# Side-chain variation in a minibinder against a YokE-like PH domain

The target was a YokE-like PH domain-containing protein from Actinomycetes, modelled with this sequence: MGVPGIPPYEVFATDTTLLCFDGRVLEVFGFNDTHRYHVRQEPRLEFDSGRRPRMSIVTGRDYRHTFSYDPHRLDGLRALADLLARSRPEPPSL

The starting design was an 87-residue minibinder: SERLRREREAFLAEFERRAREAGLSEETVRYLMSRFREFGSQFMNYFRREIAASGNPEEVYRQMEGRMGRYMDFMIDRYKKWKAANQ

The site centred on target strands bearing the nonpolar F12, L18, C20 and F29 alongside the acidic E10 and E27. Adjoining target loops contributed P8, D15, T16, D22 and the stretch from G30 to D33. The binder met this surface with helices 2 and 3.

All structures and outcomes were computed rather than measured, so every effect on binding is a prediction. Each trial introduced mutations into the best design so far, termed the reference, and was judged against it.

## The C-terminal end of helix 3

When W82M was introduced into the starting design, predicted binding weakened. Binder W82 had rested against target I6, P7, P8 and D22, and methionine may be a poor substitute for a broad ring beside prolines. The variant could not be placed reliably on the target, so this remained an inference, and tryptophan was kept.

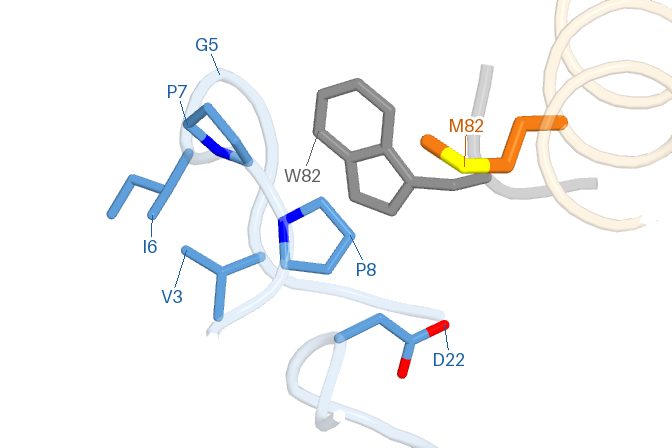
W82M laid onto the reference pose near target I6, P7, P8 and D22, with the old side chain gray, the new one orange and target residues blue. Here and below, any dashes link polar atoms that lie close in one sampled model; the discussion ignores those that don't recur across predictions.

The A85Y variant's predicted affinity stayed about level with the reference. Binder A85 had made no stable contact, whereas tyrosine reached target R24, and binder F74 additionally met target T34. The extra contact brought no evident benefit, and the mutation was not retained.

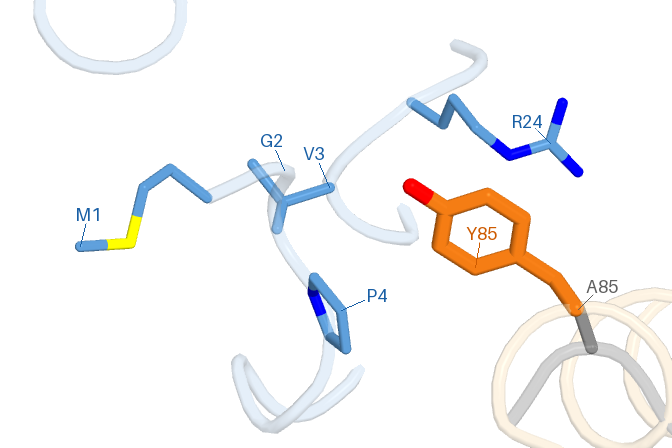
A85Y with target M1 to P4 and R24.

Carrying F74M, the binder was impaired in modelled binding. Its F74 ring had covered target C20, E27 and F29 on the strands. No dependable pose emerged with methionine, but the decline suggested that this patch suits a flat ring better than a flexible chain. F74 stayed.

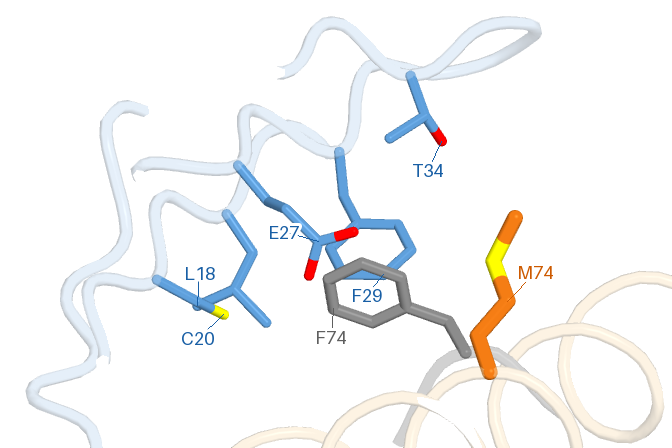
F74M with target C20, E27 and F29.

The R78W variant showed greatly reduced predicted binding and was discarded. Binder R78 had lain against target E10 and C20, forming a salt bridge with the glutamate. The new arrangement was uncertain, but tryptophan cannot supply that charge pairing, and its bulk may also have been hard to accommodate.

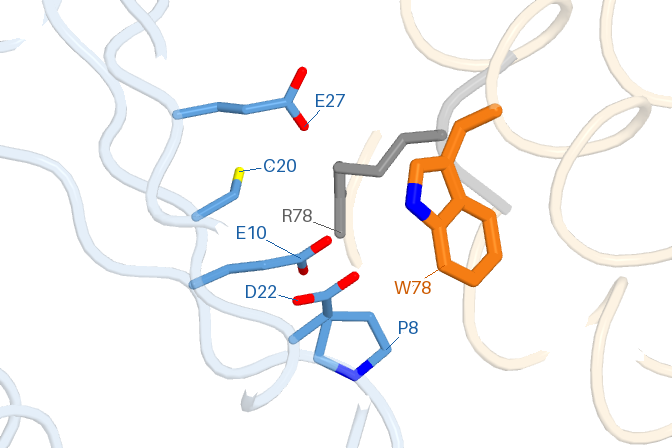
R78W laid onto the reference pose near target E10 and C20.

## The strand surface and its rim

When Q42Y+R67L+R70L+Y71D was introduced, computed binding was severely weakened. Binder Q42 had hydrogen-bonded to target R73, binder R67 and R70 to the backbone around target F31, and binder Y71 had contacted target L18 and F29. Losing hydrogen bonds or placing a carboxylate on nonpolar surface could each be costly, but without a reliable pose or separate tests, no one mutation could be blamed. The set was rejected.

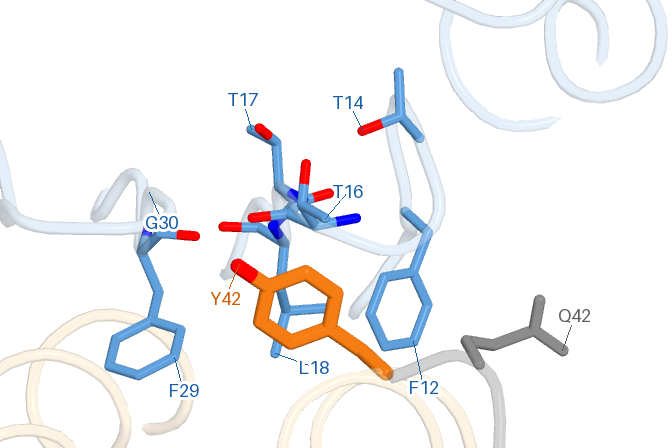
Q42Y, from the combined variant laid onto the reference pose, with target F12, T16, L18 and F29.

Under Y79H, predicted binding was essentially unaffected. This helix 3 position lost its contact with target P8, and binder W82 lost its contact with target I6. Both therefore appeared dispensable, although the reference remained unchanged.

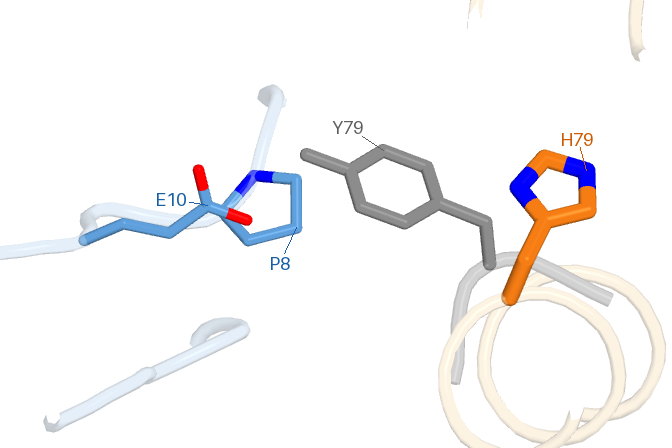
Y79H with target P8 and E10.

With F74Y in the binder, binding was expected to stay about the same. Tyrosine preserved the contacts with target C20, E27 and F29 and added a hydrogen bond to E27. Read beside F74M, this pointed to the ring as the useful feature, with the new bond perhaps only repaying the cost of displacing water. Phenylalanine was retained.

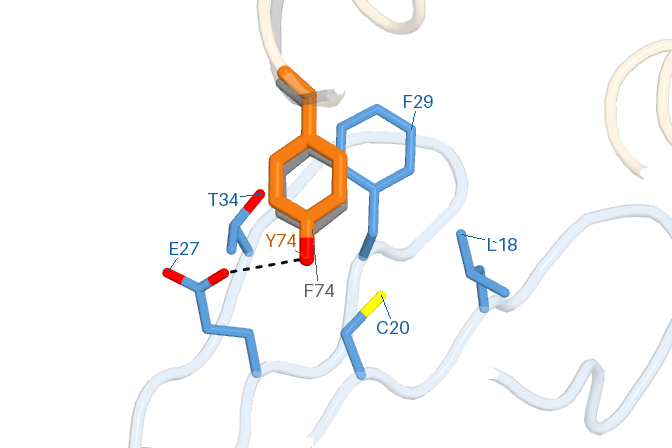
F74Y with target C20, E27, F29 and T34.

The Y46E variant's predicted affinity sank far below the reference. Binder Y46, on helix 2, had nestled against target D15, T16 and F31. The model gave no trustworthy placement for the variant, but glutamate plausibly both removed aromatic packing and brought a repelling charge toward D15. It was not kept.

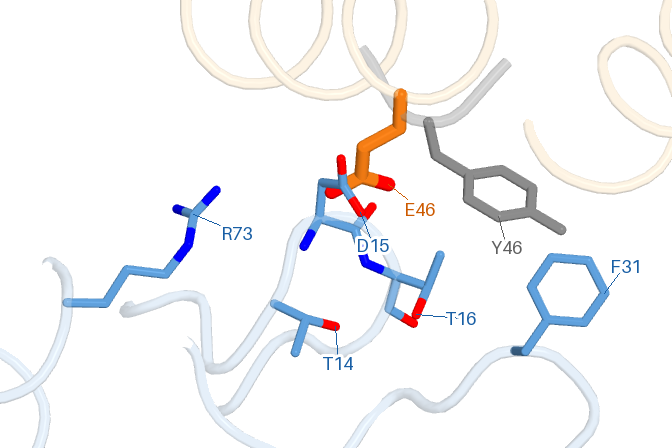
Y46E laid onto the reference pose near target D15, T16 and F31.

## Around the target's F31 and D15 loops

Carrying R67M, the binder was greatly improved in predicted binding. The helix 3 arginine had contacted target F29 and F31 and hydrogen-bonded to the backbone of target T16, G30 and F31. Methionine gave up those bonds and settled against T16, F29 and F31, suggesting that this partly aromatic niche prefers a nonpolar chain to a charged group.

Elsewhere, binder Y31 gained contact with target M1, binder Q63 with target F31, and binder R70 bonded to the target G30 backbone. Binder Q42 lost its bond to target R73, and binder W82 left target I6. The R67M variant became the reference.

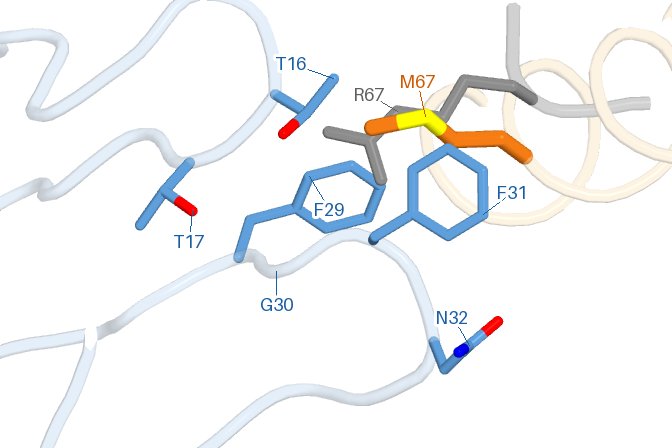
R67M with target T16, F29, G30 and F31.

The R70K variant showed sharply reduced binding in the model. Binder R70 had lain along target F29, N32 and D33, hydrogen-bonding to target T34 and the backbone of G30, F31 and D33. Lysine retained only the F29 contact. Binder Q42 regained its bond to target R73, but other contacts with target F31 and M1 disappeared. Since charge was conserved, arginine's branched, hydrogen-donating guanidinium group was probably what mattered, and R70 stayed.

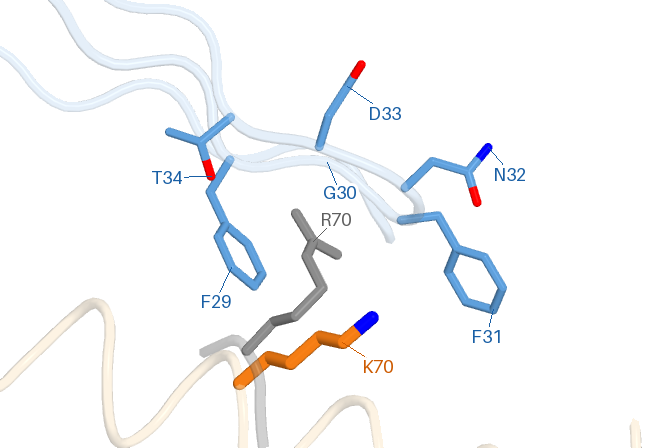
R70K with the target segment from F29 to T34.

When Q42D was introduced into helix 2, predicted binding was weakened. Aspartate kept glutamine's contact with target F12 and formed a salt bridge with target R73, but also lay close to target D15. That repulsion may have outweighed the attraction. Binder Y31 and Q63 lost their target contacts as well, and the mutation was dropped.

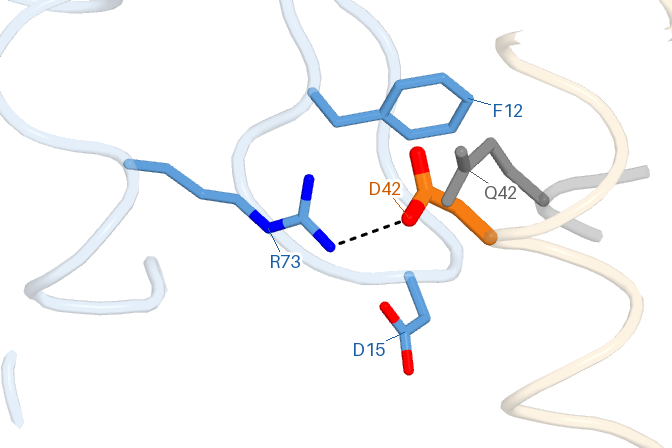
Q42D with target F12, D15 and R73.

## The surface spanning target F12 and F29

Under Y71L, modelled binding was better. The helix 3 tyrosine had touched target L18 and F29, whereas leucine touched only F29. Binder F39, F43 and W82 gained contacts with target L18, D15 and D22, respectively, while some contacts with target M1 and F31 were lost. A smaller nonpolar residue may have let the helices seat more comfortably. Y71L joined R67M in the reference.

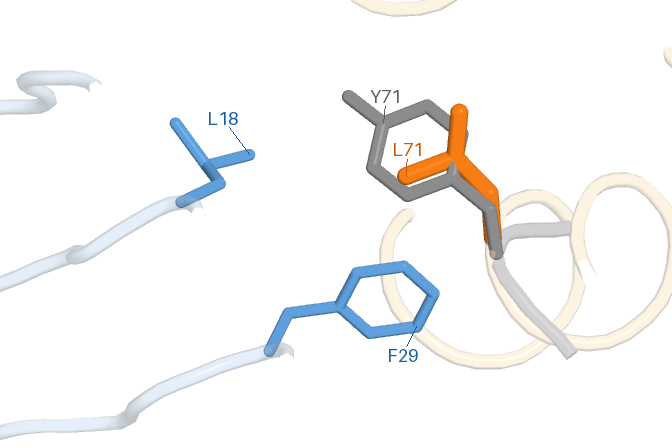
Y71L with target L18 and F29.

The F39L variant's computed affinity remained roughly level with this reference. On helix 2, leucine kept the contacts with target F12 and L18 but not E10. Binder F43 exchanged target D15 for L18, and binder Y31 reached target P7. A ring thus seemed unnecessary at position 39, though this variant was not adopted.

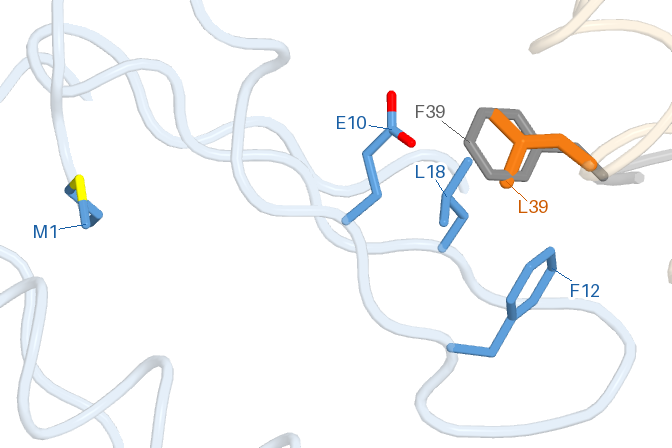
F39L with target E10, F12 and L18.

Carrying L24A+Q42H+A53K+Y79H, the binder was essentially unchanged in predicted binding. Its positions 24, in a loop, and 53, on helix 2, had no persistent target contact before or after, and H79 merely grazed target M1. Binder H42 preserved glutamine's interactions with target F12 and R73 and added contact and a hydrogen bond with target D15. Losses elsewhere, including that between binder M67 and target T16, may have offset any gain. The set was not retained.

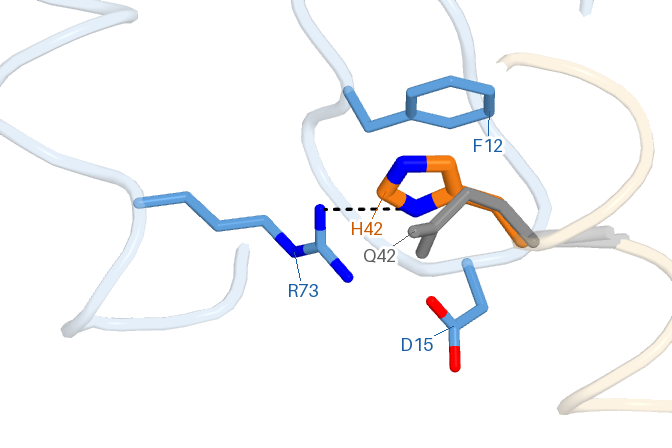
Q42H with target F12, D15 and R73.

The R70P variant showed much poorer predicted binding and was rejected. Its bound arrangement could not be established, but proline cannot reproduce arginine's hydrogen bonds to target G30, F31, D33 and T34. It may also have distorted helix 3, although R70K suggested that losing those bonds was damaging enough.

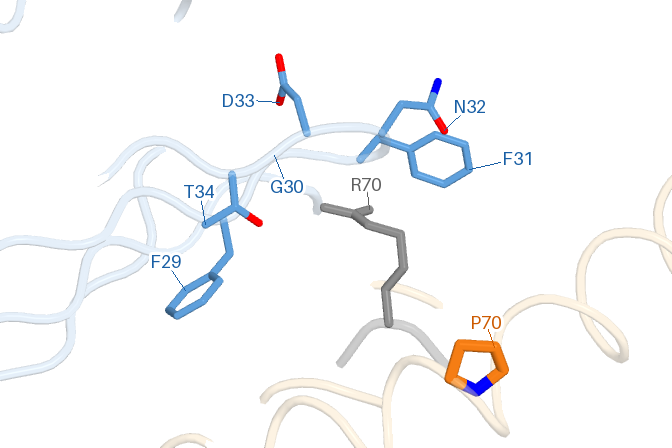
R70P with target F29 to T34.

## The helix 2 face and its neighbours

When E38D was introduced, predicted binding was left essentially unchanged. Neither acid at this helix 2 position engaged the target consistently, so shortening the side chain presumably disturbed little. The reference kept E38.

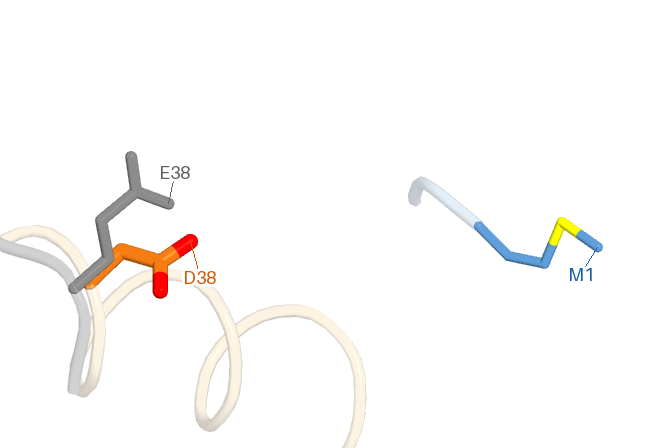
E38D with target M1.

Under E38L+Q42Y+R70I+L71I, computed binding was far worse, and no credible pose emerged. Among the replaced binder residues, Q42 had engaged target F12 and R73, L71 had touched target F29, and R70 had held the target's F31 loop. The loss of R70 was a plausible cause, given the lysine and proline results, but the other mutations may have contributed. None was kept.

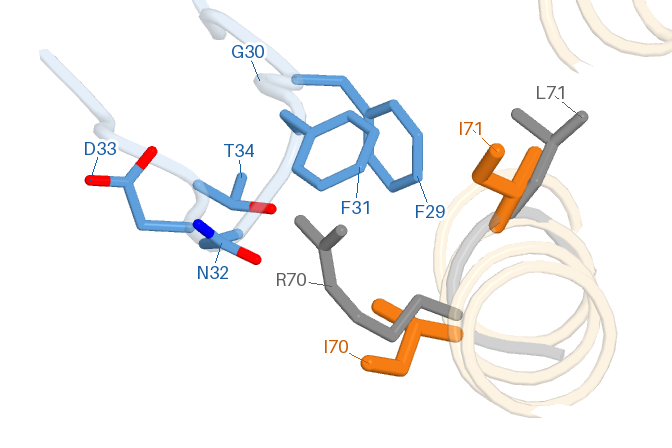
R70I+L71I, from the combined variant laid onto the reference pose, with target F29 to T34.

With F47L in helix 2, binding was predicted to weaken. Binder F47 had reached target F31, whereas leucine made no lasting contact, and binder M67 also lost target T16. The longer aromatic side chain was probably needed to reach the loop, and it was retained.

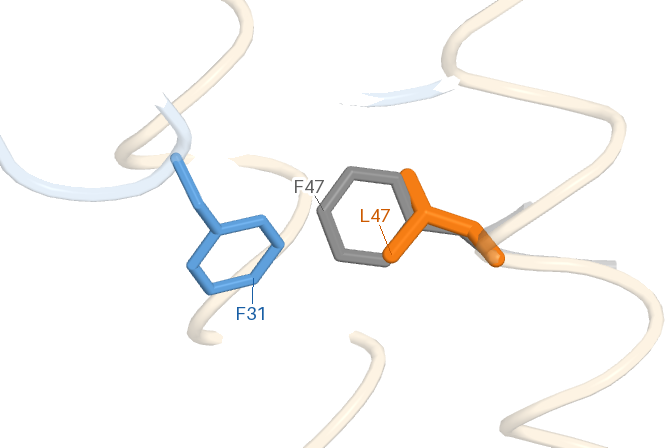
F47L with target F31.

The F39L+Q42H+F43P+K81R variant's predicted affinity rose above the reference. On helix 2, L39 and P43 contacted only target F12, giving up the phenylalanines' wider reach, while H42 touched target F12 and D15 without glutamine's bond to R73. On helix 3, R81 formed a new salt bridge with target E27, though like lysine it lay near the positive target R36. Binder Q63 regained target F31, and binder W82 lost target D22.

The salt bridge may have helped, but no mutation could be credited individually. F39L alone had been neutral, and the contacts did not explain why proline, usually unfavourable within a helix, was tolerated. All four mutations were carried forward.

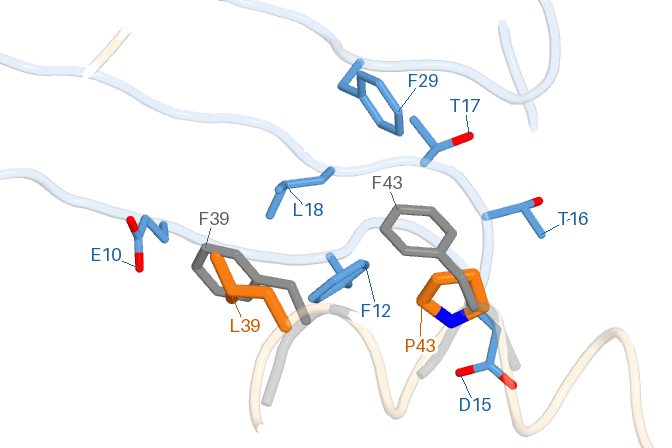
F39L+F43P with target E10, F12, D15, T16, L18 and F29.

## What the target asks of a binder

The best design overall carried F39L+Q42H+F43P+R67M+Y71L+K81R. It was predicted to bind far better than the start, and its interface was modelled with confidence.

Its sequence was: SERLRREREAFLAEFERRAREAGLSEETVRYLMSRFRELGSHPMNYFRREIAASGNPEEVYRQMEGMMGRLMDFMIDRYKRWKAANQ

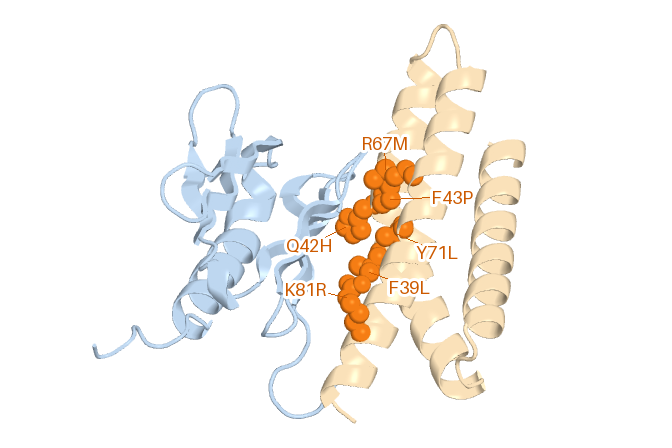
The final complex, with the target pale blue, the binder pale orange and side chains that differ from the start as orange spheres.

The predictions favoured a binder that surrounds target F29 and the F31 loop with nonpolar side chains while hydrogen-bonding to the loop's backbone. On the binder, this meant methionine at 67, leucine at 71, aromatic rings at 46 and 47, and specifically arginine at 70. Further along helix 3, they favoured phenylalanine or tyrosine at 74, arginine at 78 to pair with target E10, and tryptophan at 82.

Binder L39, H42 and P43 around target F12, with binder R81 facing target E27, were supported as an improvement only in combination. Binder R35 and R49 formed salt bridges with target E10 and D15, respectively, but were never varied.

The predictions argued against acidic residues at binder positions 42 and 46 near target D15, against replacing the arginines at 70 and 78, and against exchanging the rings at 47, 74 and 82 for aliphatic chains. An added contact at the rim or an extra hydrogen bond did not by itself improve modelled binding.